Design review of an antibody Fv against a bacterial YgiT-type zinc finger protein

The target, a YgiT-type zinc finger protein: MTKPCSKCKGEMSMQILDPFHGEEGDLKLSVQQMPSLICSQGHKRFIHIEFAAQLMDLMASPETFSSIPGAAKKGLFRKHYHCPGCDVELPASPTGRETLEVVADLSNAEPFKVVIEVPVFQCSGCGKVSIHSAEESGRLAFKATEHAYRSIDIHPT

The starting Fv: VH: QVQLKQSGAELMKPGASVKISCKATGYISRNDASEWVKQRPGHGLEWIGEILPRNGDTNYNEKFKGKATLTADTSSNTAYMQLSSLTSEDSAVYYCARSVLVWGWYSWKYVILFWGQGTSVTVSS VL: DIQLTQSPASLSASVGETVTITCRASGNEDIIIAWYQQKQGKSPQLLVYNNDILADGVPSRFSGSGSGTQYSLKINSLQPEDFGNYYCQHITISPSTFGGGTKLELK

Folding the sequences together gives this model.
């Protein structure tokens, strides 16, 4: 079933999008092969009402970032981050990025990938890399995904 | 697909309290809100309030402050509404619902997408 | 708080007719509207959100429109299953409110 385009009322068809990108702070992501409804005028629409939010839930989920250790937080009012292994204070700025590939297996859609370049902090003492927290990385990924949606002008059906 | 199942009909005496449950099954987003709506016979829909199960934040229609209390148990995916000091004005069908976060034209909005079957509360005169 | 005035309160029509239901908001700012259908004995169902976007599975004979303080739900070529109650709701900010409803009856 195809709804008419919510903007031009034209017929829509399911298509796979070219990769598109978003970023927030030092986090970058690339959404690859996401399905979309596209009308003859090129207006892009999510394939169902829950689609956009389901991807955002995945991006913000702590499990998404669970393969990268979180730092130890210290300080009551100003947060200080320490290496979880050796307790040395981490650099104030990210020292690099770790690449995560996330499979987005959303309801009623073919699976697709999101490639996330997550800012990480390398311990000067032991060399291990960490993130501040899965919660912080999730907040960055949420906003980066929102910017990605805006960059391709995709809207509800 | 999310399904919401509400507890059964209640026949209550004036002055009593009643607690209605609403259990969600299916895909549960951590960003959804649990909504509650009143409908008296021959009247329209009246928004009571909402609760975010993730953190327990609530927002009430001023008319229902002191009357309704919303709670949630995330471990069982169940939301609750307690109505206190029941009067005949409280006789109604009460719906629980779920607002999902949808991408609007320019921003995120909550939209009620899933509704429970309704719970009839009758307060004897 | 934003209050919604829905009109008409009741409307009789025949199968095949086109009808329009309106929802007027208090104040003078743009708002965001959802529309619901409630058939007798059933829970409400989402028809339209964000003013003019059809929910999944809703026939294209339904359409939403409007701006400012006045919004409309239009139903082209009424079908027997379209009779029932219709409600608008603003979803702009909390607290949310519903319009008073419109009962659509077979003439």
């Amino acid at each position: 079933m195809t709804k008419p385009c919510s903007k031009c009322k034209g017929e829509m068809s399911m298509q796979i999008l070219d990769p598109f990108h978003g970023e927030e702070g030092d986090l970058k992501l690339s959404v690859q092969q996401m399905p979309s409804l596209i009308c003859s005028q090129g207006h892009k629409r999510f394939i169902h009402i829950e689609f956009a939010a389901q991807l955002m839930d995945l991006m913000a989920s702590p499990e998404t970032f669970s393969s990268i250790p979180g730092a130890a937080k210290k300080g009551l009012f100003r947060k200080h981050y320490h290496c979880p292994g050796c307790d040395v204070e981490l650099p104030a700025s990210p020292t690099g990025r770790e690449t995560l590939e996330v499979v987005a297996d959303l309801s009623n859609a073919e699976p697709f990938k999101v490639v996330i370049e997550v800012p990480v902090f390398q311990c000067s003492g032991c060399g291990k890399v960490s993130i501040h927290s899965a919660e912080e990385s999730g907040r960055l990924a949420f906003k980066a995904t929102e910017h990605a949606y805006r960059s391709i002008d995709i809207h509800p059906t | 697909q999310v399904q919401l199942k509400q507890s059964g009909a209640e026949l209550m005496k004036p002055g009593a309290s009643v607690k209605i449950s609403c259990k969600a099954t299916g895909y549960i987003s951590r960003n959804d809100a649990s909504e509650w709506v009143k409908q008296r016979p021959g009247h329209g829909l009246e928004w009571i309030g909402e609760i975010l199960p993730r953190n327990g934040d609530t927002n009430y229609n001023e008319k229902f402050k002191g009357k309704a209390t919303l709670t949630a148990d995330t471990s069982s995916n169940t939301a609750y509404m307690q109505l206190s000091s029941l009067t005949s004005e409280d006789s109604a069908v009460y719906y629980c619902a779920r607002s999902v976060l949808v991408w609007g034209w320019y921003s995120w909005k909550y939209v009620i997408l899933f509704w429970g079957q309704g719970t009839s509360v009758t307060v004897s005169s | 708080d934003i209050q919604l005035t829905q009109s008409p309160a009741s409307l009789s029509a025949s199968v095949g007719e086109t009808v329009t239901i309106t929802c007027r908001a208090s104040g003078n700012e743009d708002i965001i509207i959802a529309w619901y259908q409630q058939k007798q004995g059933k829970s409400p169902q989402l028809l339209v959100y964000n003013n003019d976007i059809l929910a999944d599975g809703v026939p294209s004979r339904f359409s939403g429109s409007g701006s400012g303080t006045q919004y409309s739900l239009k139903i082209n070529s009424l079908q027997p299953e379209d009779f029932g109650n219709y409600y608008c709701q603003h979803i702009t900010i909390s607290p949310s409110t519903f319009g008073g409803g419109t009962k659509l009856e077979l003439k």

The site combines two helical stretches of the target, E50 to D57 and F142 to R150, with loop residues including K3, F46, I49 and I154 to T157. Heavy CDR-H3 covers its largely nonpolar middle, CDR-H1 hydrogen bonds to target D57, and light CDR-L2 reaches K3, I49 and P156.

Binder residues are labelled heavy or light, and all others are the target's. Numbering runs sequentially along each chain. Every structure and effect here is a computational prediction, with no measurement behind it. Each mutant is made from the best design so far, called the reference, and compared with it.

The first mutant is heavy Y27T + heavy W108I + light D56L. In the reference, heavy Y27 touches Q54 and hydrogen bonds to D57, while heavy W108 lies against A52, A53, M56, F142 and Y149. Light D56 forms a salt bridge with K3 and contacts H48 and I49. My guess from the prediction is that the combination weakens binding. The mutant cannot be placed reliably, and no single change can be blamed.

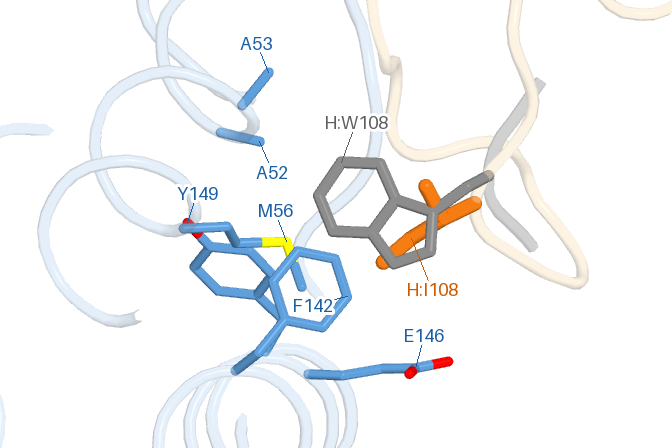
Heavy W108I, with the old side chain gray, the new one orange, and target residues including M56, F142 and Y149 blue. The close-ups each come from a single predicted structure, whose polar contacts are dashed; the description keeps to bonds found in a majority of the models.

Heavy R30N + heavy L101Q + light D56Q replaces, respectively, a salt bridge partner of E63, a leucine grazing A53, and the partner of K3. In this binder, the set is predicted to reduce binding. No dependable arrangement emerges, though losing both charge pairs is a plausible cost.

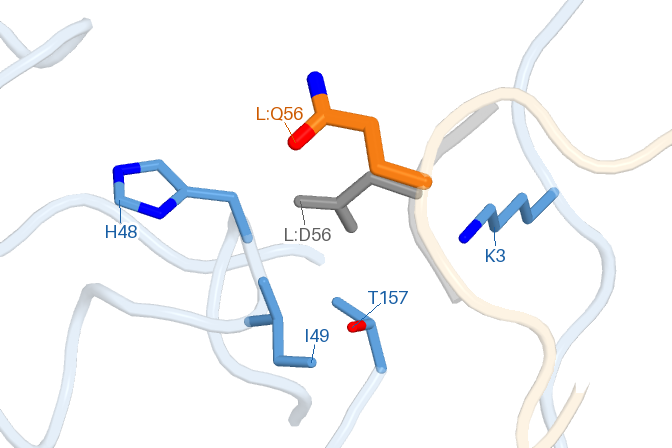
Light D56Q beside target K3, H48, I49 and T157.

Heavy W103M changes a CDR-H3 tryptophan resting on F46, E146, Y149 and R150. When binding is modelled, the result is near parity with the reference, which stays. Methionine touches F46, A52 and P156, and heavy Y106 loses its backbone hydrogen bond to R150. A flexible nonpolar side chain apparently finds enough alternative packing to compensate.

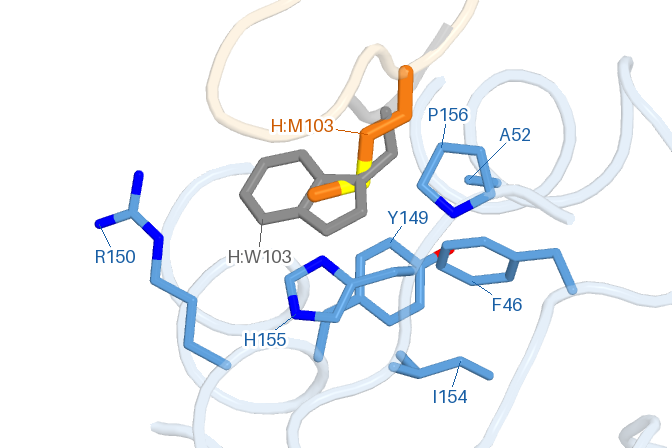
Heavy W103M among target F46, A52, Y149, R150 and P156.

Heavy W108N + light I53F + light D56F alters the tryptophan spanning both helices, the isoleucine on P156 and T157, and the aspartate at K3. I expect these changes to weaken binding. Without a trustworthy model of the complex, the lost ring cannot be separated from the added CDR-L2 bulk.

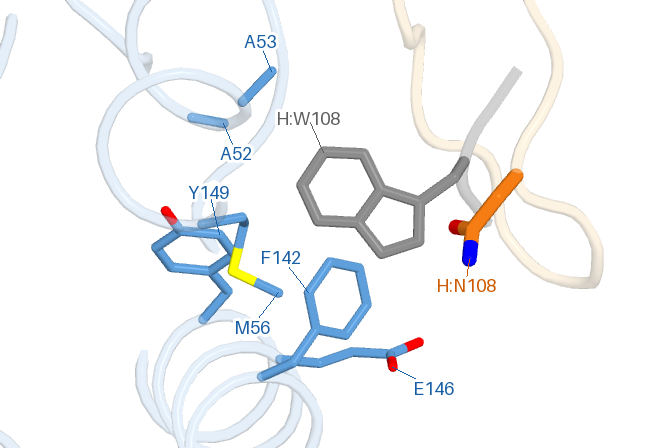
Heavy W108N, overlaid on the earlier pose, with target A52, A53, M56, F142 and Y149.

Heavy W103D returns to the tryptophan on F46, E146, Y149 and R150. Here the change reduces predicted binding, and the placement becomes uncertain. Unlike methionine, a short, charged aspartate probably cannot cover this nonpolar surface, and E146 may repel it.

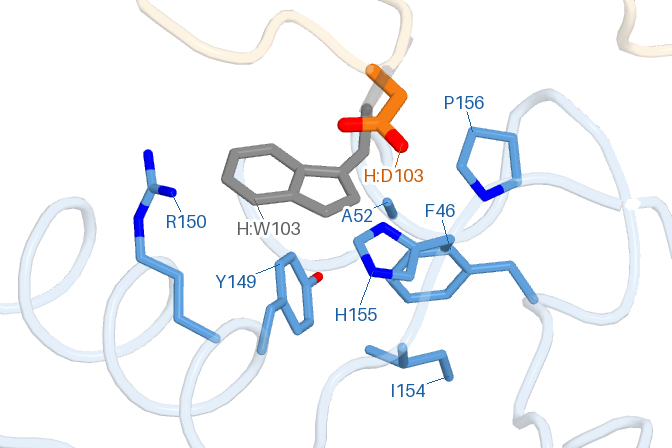
Heavy W103D, overlaid on the earlier pose, with target F46, Y149 and R150.

Light Y49R + light L54E + light D56E changes a framework tyrosine on I49 and P156, along with the CDR-L2 residues holding K3 by a backbone hydrogen bond and a salt bridge. The computed result is a loss of binding, so the starting design remains the reference. The new contacts are unresolved. Charge beside nonpolar I49 may be unwelcome, but that change is not tested alone.

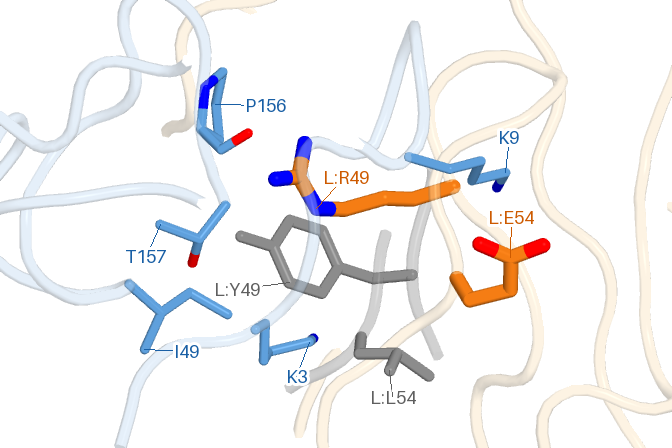
Light Y49R and light L54E with target K3, K9, I49, P156 and T157.

Heavy L101R replaces the CDR-H3 leucine that only brushes A53. My reading of the prediction is that it strengthens binding, and it becomes the reference. Arginine lies against F142, which suggests that its length reaches surface the leucine leaves unused.

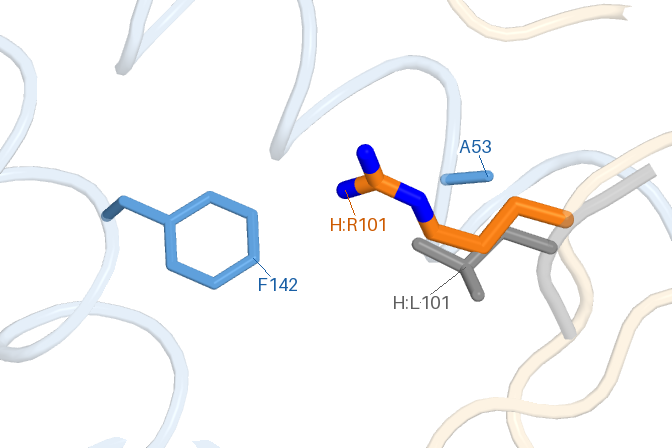
Heavy L101R with target A53 and F142.

Heavy W105G removes a CDR-H3 ring that rests on H155. In this binder, the change greatly boosts predicted binding and is kept. Glycine only skims R150 and I154 to P156. Light Y49 picks up P156 and light I53 picks up T157, while heavy R101 leaves F142, heavy W103 leaves A52, and light D56 loses its hydrogen bond to the I49 backbone. These exchanges hardly explain so large a gain. Less bulk or a freer backbone may let the loop settle better.

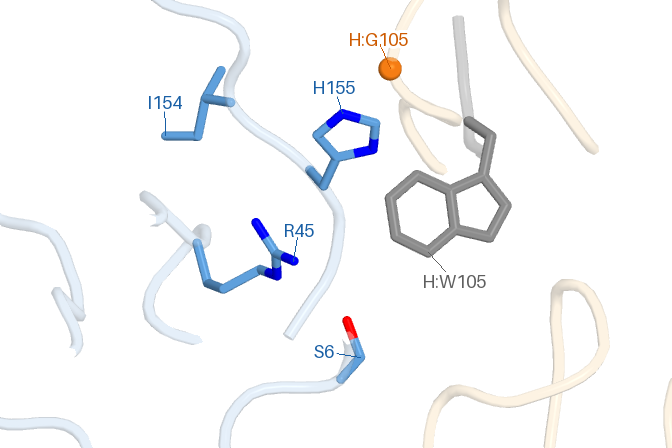
Heavy W105G near target S6, R45, I154 and H155.

Heavy G104A adds a methyl group to the neighbouring glycine, which has marginal contact with H155 and P156. Modelled binding is about level with the reference, and the change is dropped. Alanine just grazes P156, so the methyl seems tolerated but idle.

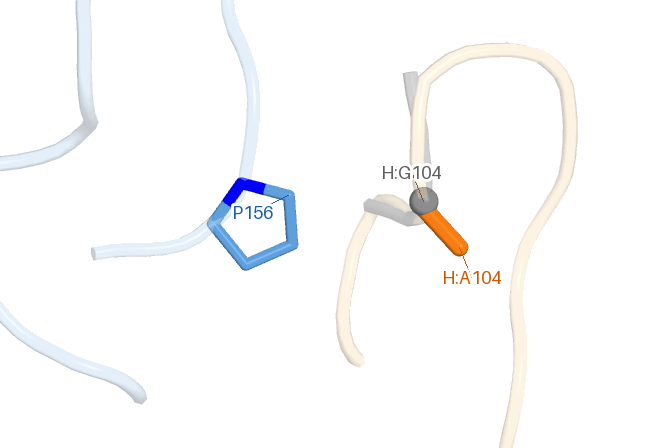
Heavy G104A beside target P156.

Heavy R101T shortens the arginine, which in the current reference lies on M56 and forms a salt bridge with target D57. I expect it to weaken binding, so arginine stays. Threonine scarcely reaches I49 and A53, and probably lacks both the length and the charge this position rewards.

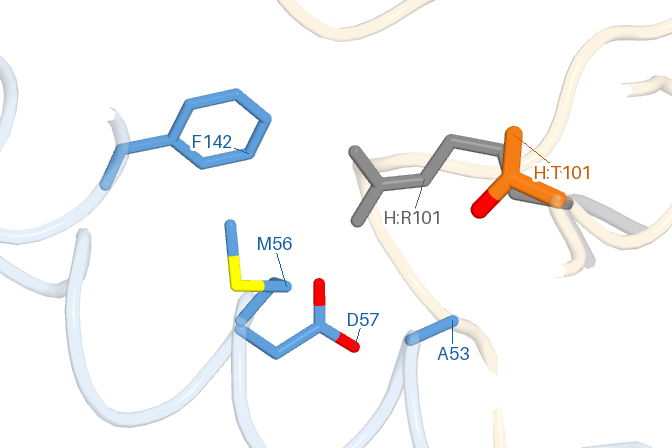
Heavy R101T with target A53, M56, D57 and F142.

Heavy R30K + heavy V100I + heavy S107T makes conservative changes at quiet positions: the arginine now only brushes P62, and the other two have no consistent contact. Together they boost predicted binding and become the reference. Heavy I100 meets I49 and heavy R101 gains A53, while heavy K30 and heavy T107 find no lasting partner. The added packing on I49 is a reasonable explanation, but the credit belongs to the set.

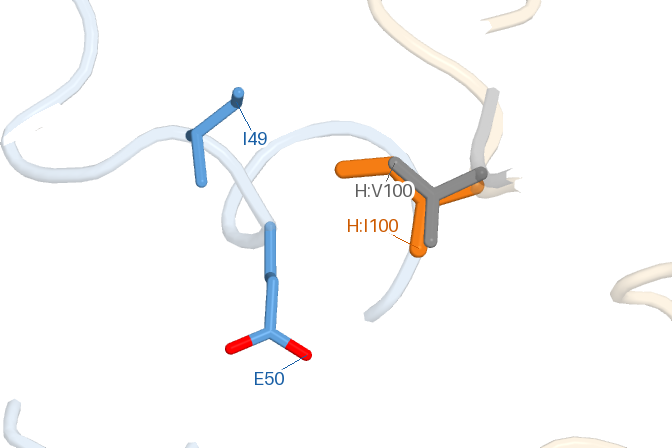
Heavy V100I beside target I49 and E50.

Heavy R101F puts an aromatic ring in place of the arginine that touches A53 and pairs with target D57. The result is a large loss in computed binding, with no credible placement on the target. Taken with leucine and threonine, this suggests that bulk cannot substitute for a long, positively charged side chain.

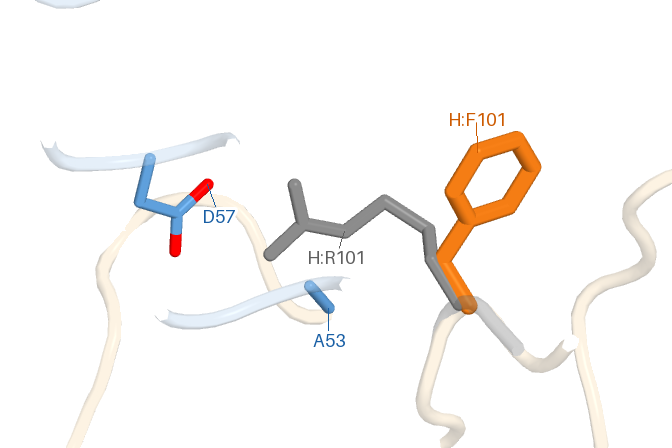
Heavy R101F, overlaid on the earlier pose, with target A53 and D57.

Heavy L113Y enlarges a CDR-H3 residue sitting against I49. My guess from the model is that binding is essentially unchanged, and leucine is retained. Tyrosine covers the same residue, so its ring and hydroxyl appear to add little.

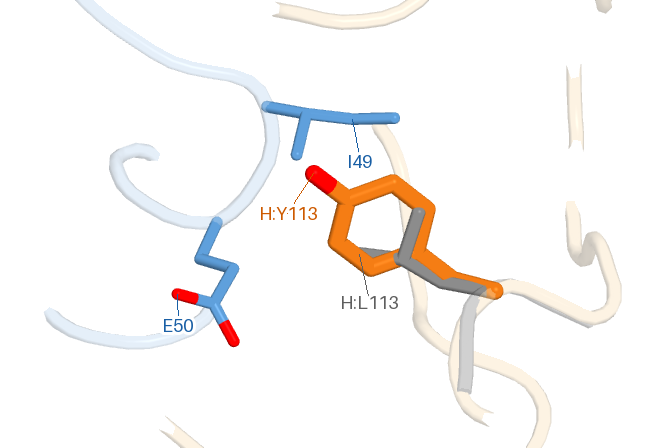
Heavy L113Y beside target I49 and E50.

Heavy D57G changes a CDR-H2 aspartate that has no regular contact with the target. In this binder, it reduces predicted binding and is set aside. Glycine has no such contact either, so the interface does not explain the loss. An effect on loop shape is possible.

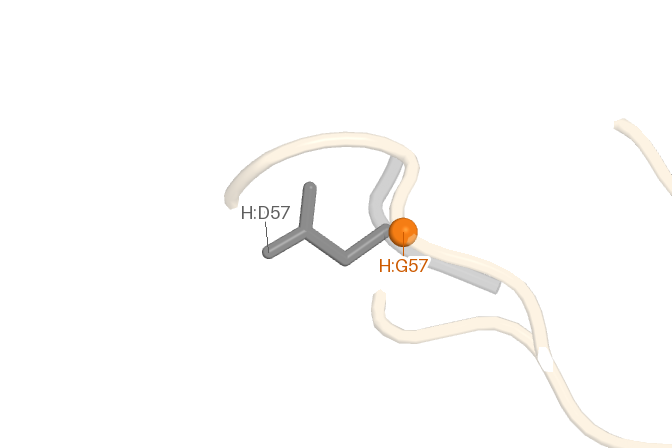
Heavy D57G, with no target residue near enough to draw.

Heavy W108I, now alone, replaces the tryptophan that covers A52, A53, M56, F142 and Y149 and, in this reference, hydrogen bonds to E146. Modelled binding falls far below the reference. Isoleucine keeps only A53 and M56, and heavy W103 loses I154. New contacts from heavy N31 to D57, heavy Y106 to H155 and heavy T107 to E146 do not compensate. The broad indole is probably needed to bridge both helices.

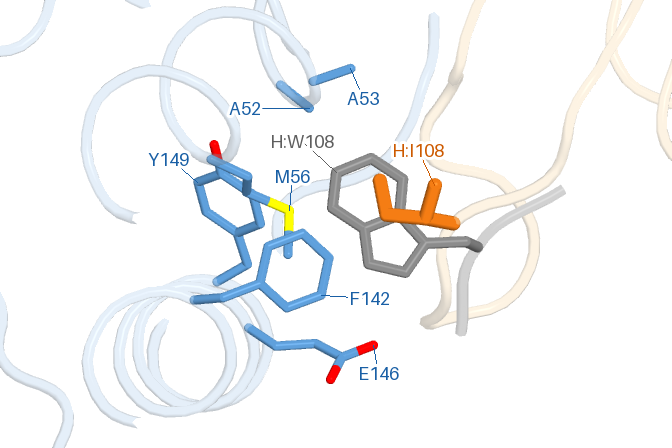
Heavy W108I among target A52, A53, M56, F142, E146 and Y149.

Heavy S29F replaces a CDR-H1 serine that hydrogen bonds to target D57. I expect binding to stay about the same, and the reference stands. Phenylalanine makes no persistent contact and heavy Y27 loses Q54, but heavy R98 gains a salt bridge to E50, which may offset those losses.

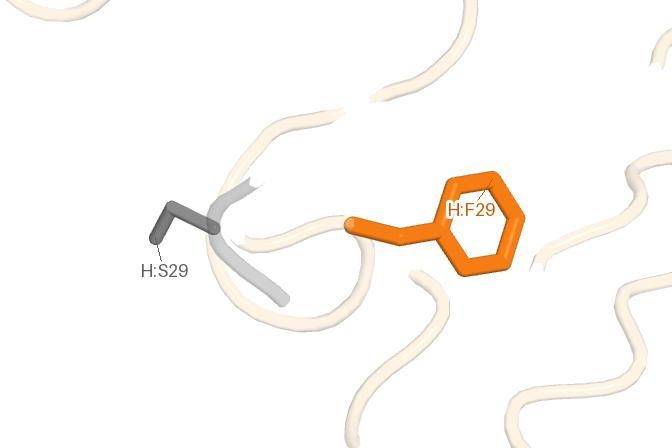
Heavy S29F, with the old binder overlaid on the new pose and no target residue near enough to draw.

The best design carries heavy R30K + heavy V100I + heavy L101R + heavy W105G + heavy S107T, with the light chain unchanged. It is predicted to bind far better than the start, and its interface is modelled with confidence.

Its sequence: VH: QVQLKQSGAELMKPGASVKISCKATGYISKNDASEWVKQRPGHGLEWIGEILPRNGDTNYNEKFKGKATLTADTSSNTAYMQLSSLTSEDSAVYYCARSIRVWGGYTWKYVILFWGQGTSVTVSS VL: DIQLTQSPASLSASVGETVTITCRASGNEDIIIAWYQQKQGKSPQLLVYNNDILADGVPSRFSGSGSGTQYSLKINSLQPEDFGNYYCQHITISPSTFGGGTKLELK

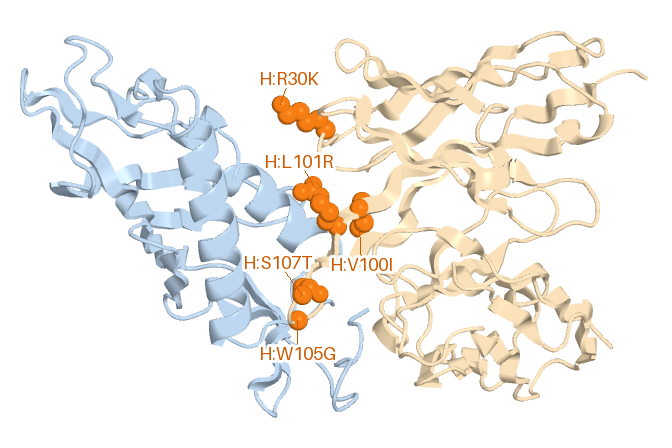
The final complex, with the target pale blue, the binder pale orange, and side chains that differ from the start as orange spheres.

The predictions favor a CDR-H3 that lays nonpolar side chains across the target's helices and sets a positive charge beside them. That means tryptophan at heavy 108 over M56, F142 and Y149, a large nonpolar residue such as tryptophan or methionine at heavy 103 against F46, and arginine at heavy 101 within reach of target D57. At heavy 105, glycine is much preferred to tryptophan.

Around this core, the best model surrounds I49 with heavy I100, heavy V102, heavy L113 and light Y49, pairs light D56 with K3, and offers target D57 hydrogen bonds from heavy S29 and heavy N31. Heavy 29, 104 and 113 each tolerate the one substitution tried. The predictions argue against shrinking heavy 108, placing an acid at heavy 103, removing the charge at heavy 101, or putting glycine at heavy 57. Keeping light D56 is prudent too, since every mutant that alters it fares worse, though always in company with other changes.